Editing an antibody Fv against a bacterial RidA family protein

The starting design was an antibody Fv that lay across helices and adjoining loops of a bacterial RidA family protein.

Target sequence: MQSGAVYSDQAPAAVGPYSQARWAGDFLFVSGQIGLEPAKGQLVNGGVQFQAIQAMRNLAAILQAAGLGWTQVVKVTIFLANMVDFAVVNQAYASFFEEGAALPARVCVAVAGLPKGALVEIEAVACKG

Starting design: VH: QVQLQESGPGLVKPSETLSLTCTVSGFSVSDYNLHWVRQAPGKGLEWLGVIRVFGISDYNTPFTSRLTISVDTSKNQFSLKLSSVTAADTAVYYCARRRWDSKAHWGQGTLVTVSS VL: EIVLTQSPDFQSVTPKEKVTITCRASQSVRTYLHWYQQKPDQSPKLLIKHTSELESGIPSRFSGSGSGTDFTLTINSLEAEDAATYYCQQLTDDTRTFGQGTKLEIK

Predicted starting complex, target first:
């Protein structure tokens, strides 16, 4: 059985040899998300800020399917197509946290390229109680 | 100083659209998460939704088909529209701003009664 | 949806008494739980964030504890101004549910 695999129909389906997320002990490892609209599997319009919001929504849906939320996320990795987008992506990312939230550890780097020509990809590791 | 103030009609007829505006001062609506929360008489608080930076909204599940939250940056306001109201939508409605690095601030609330 | 159940719904209290209010979540929220105070005809006021972190300007007689599914708000020496309704709120998912409230009244 694929014990430990997590699926949400509110996030883009896995279209290759990976799970949307997978438990290992108390840790949930969530596959990197790009700004795909879940139903159609296409990048959202409007540029990197909208792709970042959609990537965060996709992560949130997968976390919810595991019974988790942003407050259980302990690590985030942000991959950018171009570092000039850091400030706007950071603003989109920050909008998913409010005062009193435990903030995850984070890294942000620029990469040579992302799937489907995406401008941003975000992955997360969460820890249940 | 940060202030938020709700305004709109206090009485709305059933099946019509409830429409409220939150006017803010001391900050820009474009820089914060902007929330609507309500409280029916004698009941607890109920979160309705949020409009994030870049004008993107998320709504509590029971409201996704009836609720619109929008922002008007030129007037420094954000608004709520709730369609097809019933008596169950009678409540005090609060607007609020929130962000990871600052205190939440709430408006004073405004009572909206849904009655014929 | 994560349901928060507070206990008691109502308590009549005497000044200087220690008061304890509980909040139970239907599934784990770890430590991501806030406490709010709402006095009559006022908006809610954040008291405690993240289970136990006192918000700036809140008197030290307020404290919070717990984790997972069981949380407690404590008022160590009640003052008359503490008569209010108290709500817990979870922030682990997008529903951001509140508990039903606990009303404290002065005897």
């Amino acid at each position: 059985m694929q014990s430990g695999a997590v699926y949400s129909d509110q996030a883009p389906a896995a279209v290759g040899p990976y799970s949307q997320a997978r438990w290992a002990g108390d840790f949930l490892f969530v596959s990197g998300q790009i700004g795909l609209e879940p139903a159609k599997g296409q990048l959202v319009n409007g540029g990197v800020q909208f792709q970042a919001i959609q990537a965060m929504r996709n992560l949130a849906a997968i976390l919810q399917a595991a019974g988790l939320g942003w407050t259980q996320v302990v690590k985030v990795t942000i991959f950018l197509a171009n570092m000039v987008d850091f400030a706007v992506v950071n603003q989109a990312y920050a909008s998913f946290f409010e005062e009193g939230a435990a903030l995850p550890a984070r890294v942000c780097v620029a990469v040579a390229g992302l799937p489907k020509g995406a401008l941003v990809e975000i992955e997360a590791v969460a820890c249940k109680g | 100083q940060v202030q938020l103030q709700e305004s709109g009609p206090g009485l709305v007829k059933p099946s019509e659209t409830l429409s409220l505006t939150c006017t803010v001062s001391g900050f820009s609506v474009s820089d914060y998460n902007l929330h609507w929360v309500r409280q029916a008489p004698g009941k607890g608080l109920e979160w309705l939704g949020v409009i994030r930076v870049f004008g993107i909204s998320d709504y509590n599940t029971p409201f996704t088909s009836r609720l619109t939250i929008s922002v008007d940056t030129s007037k420094n306001q954000f608004s709520l529209k709730l369609s097809s109201v019933t008596a169950a939508d009678t409540a005090v409605y609060y607007c609020a701003r929130r962000r990871w690095d600052s205190k939440a601030h709430w408006g004073q609330g405004t009572l909206v009664t849904v009655s014929s | 949806e994560i349901v928060l159940t507070q206990s008691p719904d109502f308590q009549s209290v005497t000044p200087k008494e220690k008061v304890t209010i509980t909040c139970r979540a239907s599934q784990s929220v770890r430590t991501y739980l806030h406490w709010y105070q709402q006095k009559p005809d006022q908006s809610p006021k954040l008291l405690i964030k993240h289970t136990s972190e006192l918000e700036s300007g809140i008197p030290s007689r307020f404290s919070g504890s717990g984790s997972g599914t069981d949380f407690t708000l404590t008022i160590n020496s009640l003052e008359a101004e503490d008569a209010a309704t108290y709500y817990c709120q979870q922030l682990t998912d997008d529903t951001r549910t509140f508990g039903q409230g606990t009303k404290l009244e002065i005897k």

All structures and effects on binding described here were computed, and none was tested by experiment. Numbering runs sequentially along each chain; binder residues are marked heavy or light, and the others belong to the target.

Heavy CDR-H2 covered the helices, with heavy Phe54 against Gln49, Val88, Gln91 and Ala92, heavy Ile56 against Phe50 and Ile53, and heavy Arg52 against Ser95 and Phe96. CDR-H3 followed the acidic target loop bearing Glu98 and Glu99, while the light chain reached the loop on its other side and the region around Thr71 and Gln72. This was the first working design.

1. With light Arg30Ser and light Leu91Thr, the binder was predicted to bind about as well as before. In CDR-L1, arginine had rested on Gln72 and hydrogen-bonded to the Cys127 backbone, whereas serine only grazed the target. Light position 91 remained marginal, and heavy His35 lost its hydrogen bond to Glu98. These contacts appeared dispensable, but the edits were not kept.

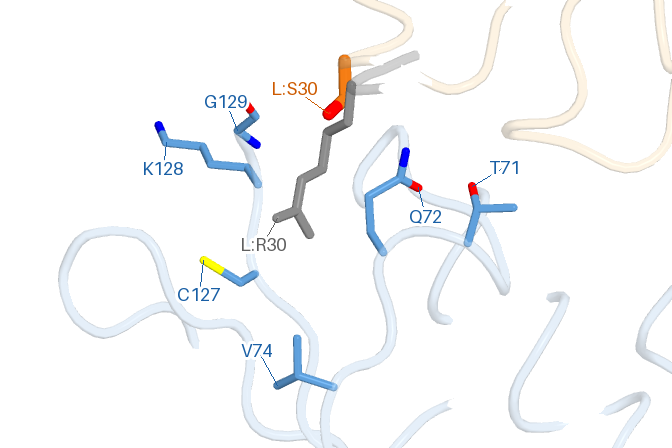
Light Arg30Ser near target Gln72 and Cys127, with the old side chain gray, the new one orange and target residues blue. Here and below, any dashes link polar atoms that lie close in one sampled model; the text counts only contacts that most of the models share.

2. Between the working design and a candidate carrying heavy Ser57Ala, light Tyr32Ser and light Asp94Leu, the better predicted binder was the candidate. Light Tyr32 had touched Thr71 and Ala102 and bonded to the Thr71 backbone; the smaller serine gave up Ala102 and hydrogen-bonded to Thr71. Heavy Ala57 retained a bond to target Arg57, which needed only its backbone, and light Leu94 found no steady partner. Heavy Trp100 lost contact with Glu98, and light Thr92 its backbone bond to Gly69, so the contacts did not readily explain the gain. All three edits were carried forward.

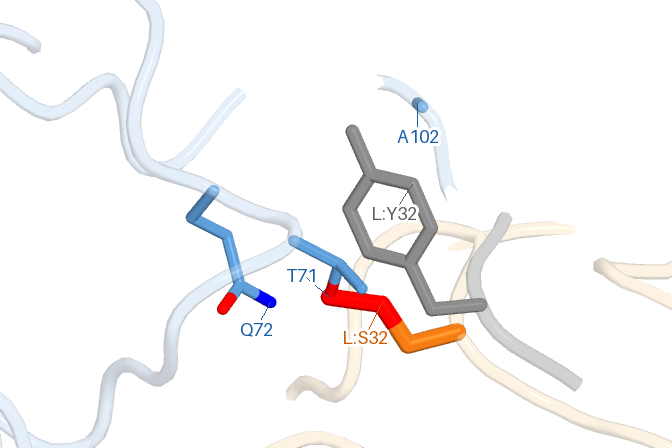
Light Tyr32Ser beside target Thr71, Gln72 and Ala102.

3. For this binder, heavy Arg52Tyr with heavy Phe54Leu greatly hindered predicted binding. The arginine had hydrogen-bonded to the Ser95 backbone, and the phenylalanine had covered Gln49, Gln91 and Ala92. The candidate could not be placed reliably, so its contacts were unknown. Losing both a flexible hydrogen-bond donor and a broad ring may have loosened the hold on the helices.

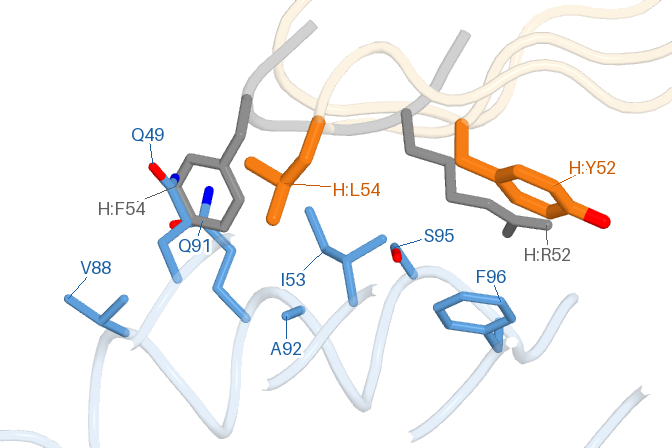
Heavy Arg52Tyr and Phe54Leu with target Gln49, Gln91, Ala92, Ser95 and Phe96.

4. Against the target, the candidate with heavy Phe54Gln, Trp100Leu and Ser102Asp was computed to perform far worse than the working design. No dependable pose emerged. Heavy Trp100 had lain against Ala94, Phe97 and Leu103, so the edits removed aromatic packing from both CDR-H2 and CDR-H3 while adding an acid near Glu99. Any of these could have contributed.

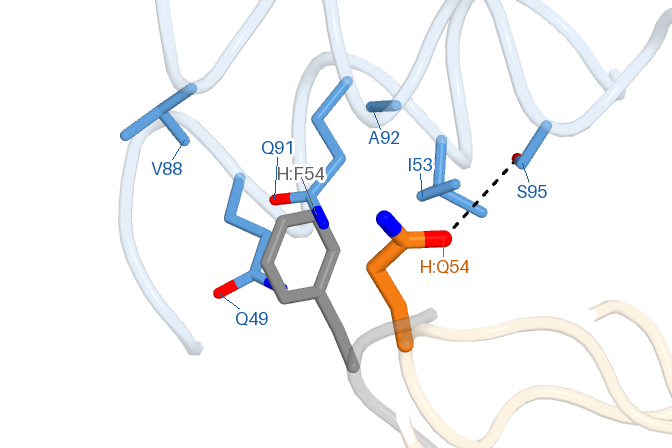
Heavy Phe54Gln among target Gln49, Val88, Gln91 and Ala92.

5. With heavy Asn33Leu and heavy Asp58Glu, the modeled complex seemed more loosely bound. In CDR-H1, leucine touched Ser95 and Glu98 but could not reproduce the asparagine's hydrogen bond to the Ser95 backbone. Heavy Glu58 preserved the salt bridge to Arg57. The missing hydrogen bond was a plausible cause, although the longer acid was not tested separately.

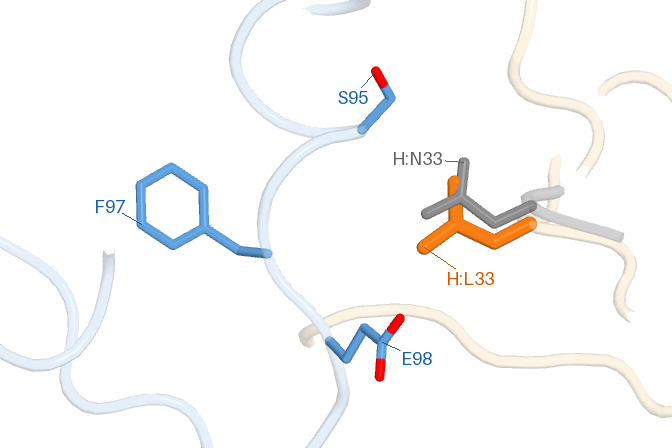
Heavy Asn33Leu beside target Ser95, Phe97 and Glu98.

6. Heavy Asn33Gln with light Arg30Gln was predicted to leave the binder less able to bind. The longer amide of heavy Gln33 bonded to the backbone of Phe97 instead of Ser95. Light Gln30 similarly exchanged the Cys127 backbone for that of Gly129, and light Glu55 came close to the like-charged Glu99. Taken with candidate 5, this suggested that asparagine's reach suited heavy position 33.

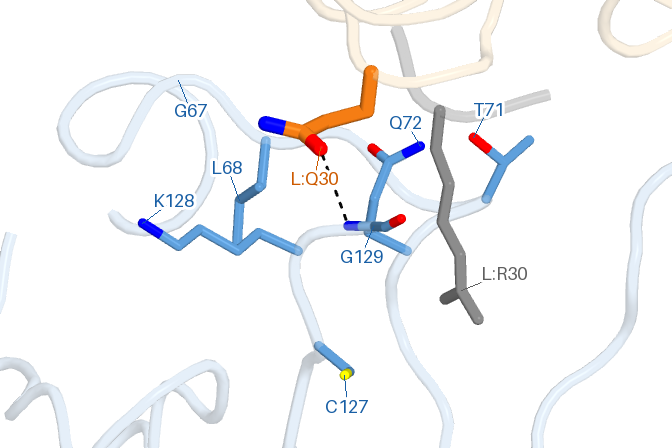
Light Arg30Gln with target Leu68, Gln72, Cys127, Lys128 and Gly129.

7. As for heavy Arg52Lys with heavy Ile56Asp, the binder ended up with far worse predicted binding. The isoleucine had sat on Phe50 and Ile53, a hydrophobic patch of helix. No trustworthy pose was obtained, but the cost of stripping water from a carboxylate against such a surface offered a likely explanation.

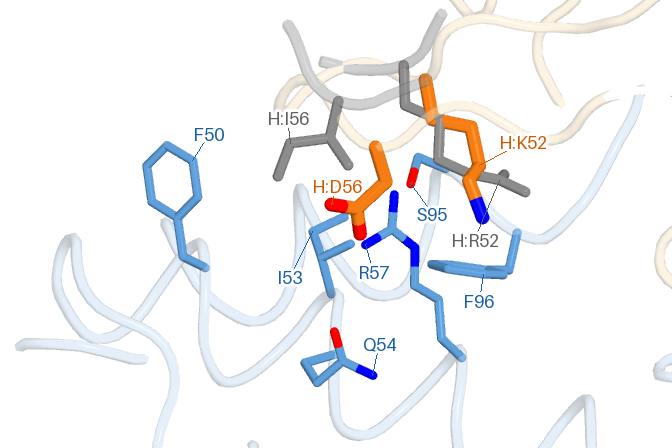
Heavy Ile56Asp and Arg52Lys, laid onto the earlier design's pose, near target Phe50, Ile53, Ser95 and Phe96.

8. Of the working design and the candidate with heavy Arg52Lys and light Leu91Asp, neither was predicted to be the clearly better binder. Lysine stayed against Ser95 but lost the backbone bond and the Phe96 contact, and light Asp91 no longer touched Glu98. In possible compensation, heavy Phe54 reached Phe50 and Ile53, and heavy Trp100 made a backbone bond with Phe97. The edits were not kept, but tolerance of lysine here pointed to heavy Ile56Asp as the main liability in candidate 7.

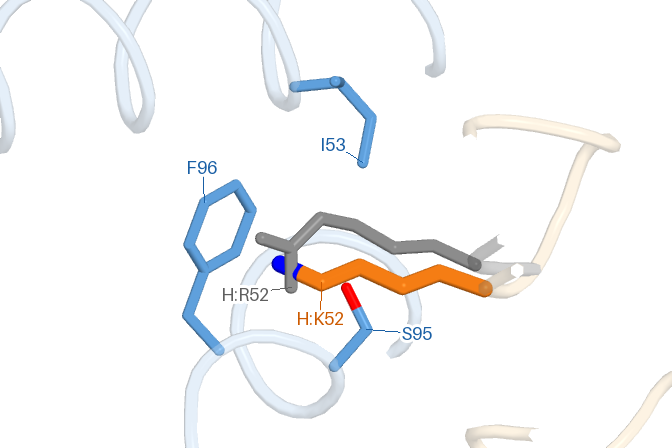
Heavy Arg52Lys beside target Ile53, Ser95 and Phe96.

9. Heavy Arg52Ser with light Arg30Asn severely hindered modeled binding. The candidate had no reliable placement in which to trace the arginines' former contacts. Because the light-chain arginine had been expendable in candidate 1, suspicion fell on heavy Ser52, which lacked the length and charge shared by arginine and lysine.

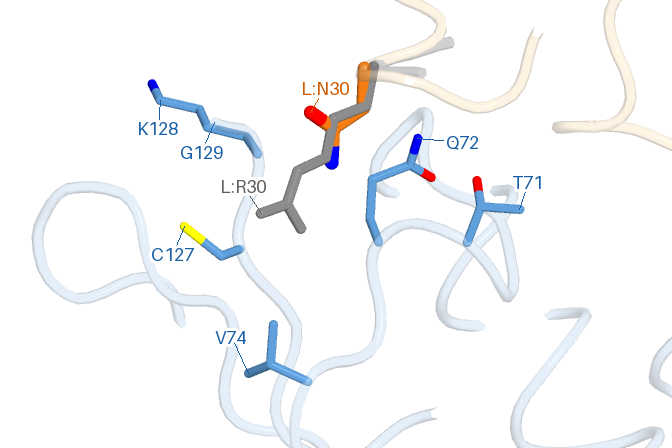
Light Arg30Asn near target Gln72, Cys127 and Gly129.

10. The candidate with heavy Arg99Gly and heavy Ser102Ala performed far worse in the predictions than the working design. Glycine kept the backbone bond to target Glu99, and alanine, like the serine before it, only brushed that residue. Nearby, however, heavy Arg98 lost its salt bridge to Glu99 and light Glu55 drew close to it. Despite a new backbone bond from heavy Ala104, the acidic loop may have faced a less favorable charge balance and a floppier CDR-H3.

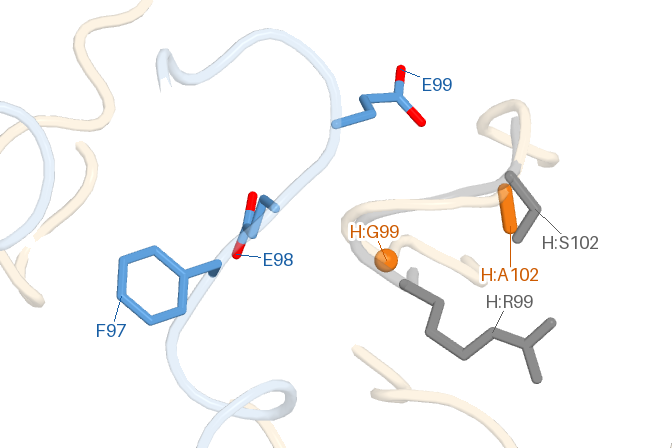
Heavy Arg99Gly and Ser102Ala along target Phe97, Glu98 and Glu99.

11. With heavy Arg99Gly and light Thr92Ser, the computed complex seemed less tightly bound. In CDR-L3, serine gave up the threonine's packing against Leu68, and light Arg30 lost its bond to Cys127. Glycine again kept its backbone bond while the salt bridge from heavy Arg98 to Glu99 disappeared. The recurrence suggested that heavy Arg99 helped to position its neighbor.

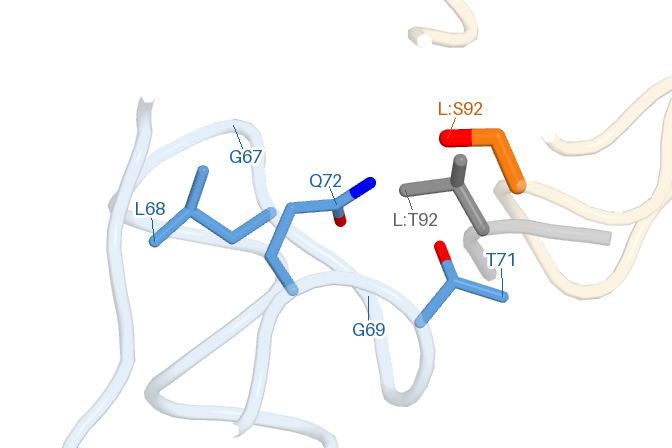
Light Thr92Ser near target Leu68, Gly69 and Gln72.

12. Light Ser32Tyr with light Asp93Ser was expected to leave the binder less able to hold the target. The restored tyrosine lay against Thr71 and Ala102 but lacked the serine's hydrogen bond to Thr71. Light position 93 merely traded a faint contact with Gln64 for one with Gly69. Like candidate 2, this was consistent with a preference for serine at light position 32, without isolating it.

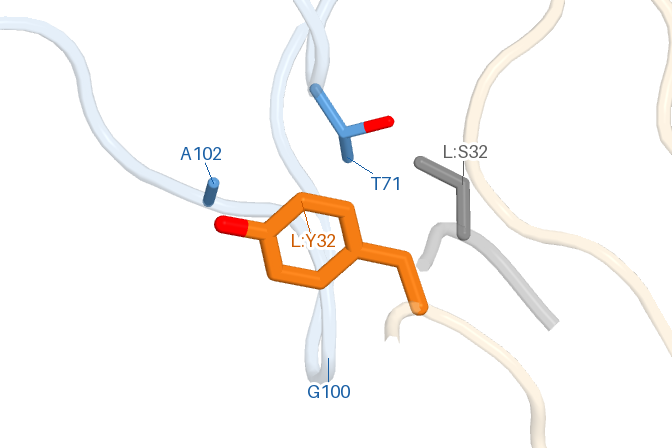
Light Ser32Tyr beside target Thr71, Gly100 and Ala102.

13. As for heavy Ala104Pro with light Arg30Ser, the binder ended up binding better in the model. Proline packed against Glu99, which alanine had scarcely reached, and serine replaced the arginine's bond to Cys127 with one to Gln72. Heavy Trp100 gained a backbone bond with Phe97, and light His34 a hydrogen bond to Glu99. Proline may have steadied CDR-H3, though its share could not be separated from the serine's. Both edits entered the working design.

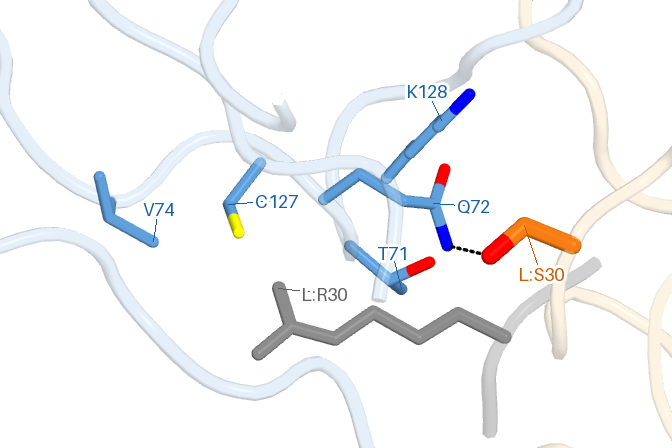
Light Arg30Ser with target Thr71, Gln72 and Cys127.

14. Between the working design and the candidate with heavy Phe54His, heavy Lys103Arg and light Asp93Glu, the working design was by far the better predicted binder. Histidine bonded to the Ala92 backbone and touched Ile53 but left Val88. Heavy Arg103 made no steady contact, and light Glu93 rested on Gln64. Meanwhile, Glu98 lost its hydrogen bonds from heavy Asn33 and heavy His35. The more polar ring may have suited the helical surface poorly.

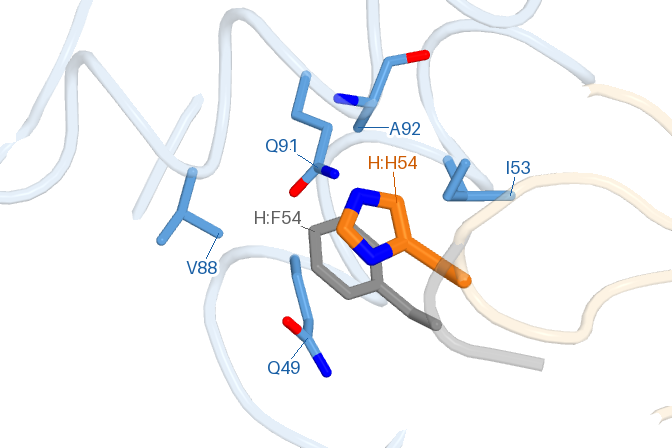
Heavy Phe54His among target Gln49, Ile53, Val88, Gln91 and Ala92.

15. For this binder, heavy Arg98Thr with light Thr92Gln helped predicted binding. Where light Thr92 had only skimmed Leu68, the longer glutamine hydrogen-bonded to Gln72 and the Gly67 backbone. Heavy Thr98 surrendered salt bridges to Glu98 and Glu99, but the framework residue light Lys49 now paired with Glu99. These gains apparently outweighed the approach of light Glu55 to Glu99 and the loss of hydrogen bonds from heavy Asn33, His35 and Arg99 to the acidic loop. Both edits were kept.

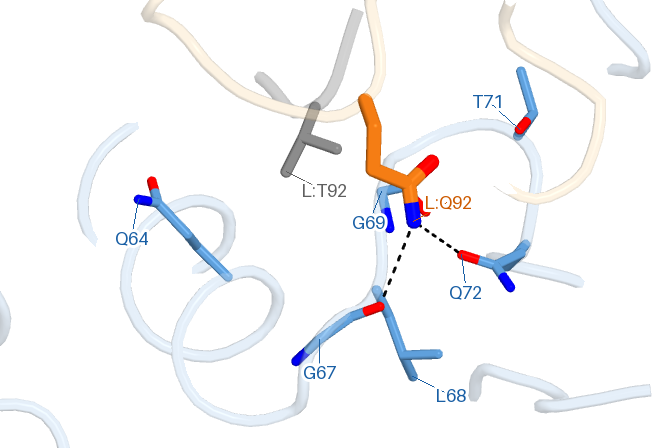
Light Thr92Gln near target Gly67, Leu68 and Gln72.

16. Against the target, the candidate with heavy Phe54His, light Gln92Ser and light Asp93Asn was predicted to perform worse than the working design. Histidine again left Val88, while bonding to Gln49 and Ala92. Light Ser92 exchanged the glutamine's bonds for a backbone bond with Trp70, and light Asn93 left Gln64 for the backbones of Ala60 and Leu68. Heavy Arg52 lost its packing on Ser95 and neared the like-charged Arg57, which lost its bond to heavy Ala57. The new polar contacts seemingly did not repay this disturbance.

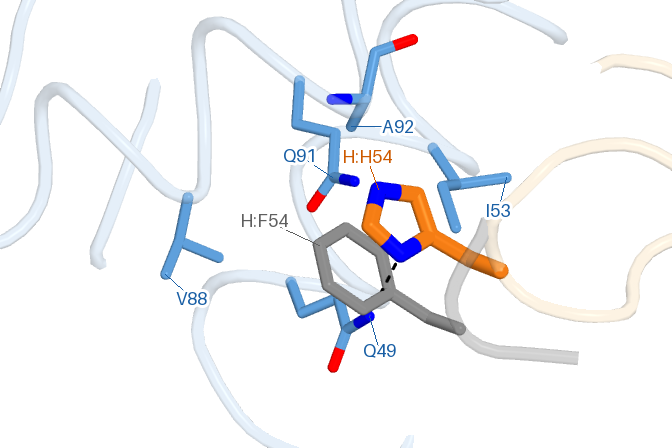
Heavy Phe54His with target Gln49, Val88 and Ala92.

The best design overall was candidate 15, predicted to bind far better than the start. It carried heavy Ser57Ala, Arg98Thr and Ala104Pro, together with light Arg30Ser, Tyr32Ser, Thr92Gln and Asp94Leu, and its interface was modeled with confidence.

Final design: VH: QVQLQESGPGLVKPSETLSLTCTVSGFSVSDYNLHWVRQAPGKGLEWLGVIRVFGIADYNTPFTSRLTISVDTSKNQFSLKLSSVTAADTAVYYCARTRWDSKPHWGQGTLVTVSS VL: EIVLTQSPDFQSVTPKEKVTITCRASQSVSTSLHWYQQKPDQSPKLLIKHTSELESGIPSRFSGSGSGTDFTLTINSLEAEDAATYYCQQLQDLTRTFGQGTKLEIK

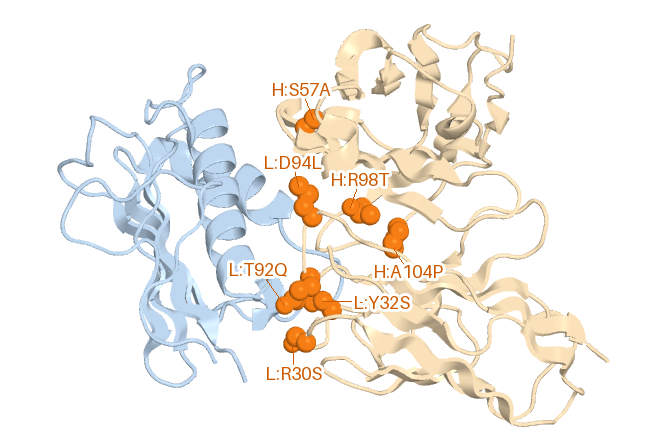
The whole final complex, with the target pale blue, the binder pale orange and side chains that differ from the start as orange spheres.

On the target's helices, the predictions favored nonpolar packing by heavy Phe54 and heavy Ile56, a long basic side chain at heavy position 52, and the short amide of heavy Asn33 at Ser95, with heavy Asp58 opposite Arg57. Along the acidic loop, they favored heavy Trp100 against Phe97 and Leu103, retention of heavy Arg99, and proline at heavy position 104. Positive partners for Glu98 and Glu99 could come from light Arg96 and light Lys49. Around Thr71 and Gln72, the favored designs had small serines at light positions 30 and 32 and a longer glutamine at light position 92.

Because edits came in groups, these individual preferences remained inferences. The predictions disfavored designs with a smaller or more polar residue at heavy position 54, an acid at heavy 56, serine or tyrosine at heavy 52, leucine or glutamine at heavy 33, or glycine at heavy 99, even when new hydrogen bonds appeared.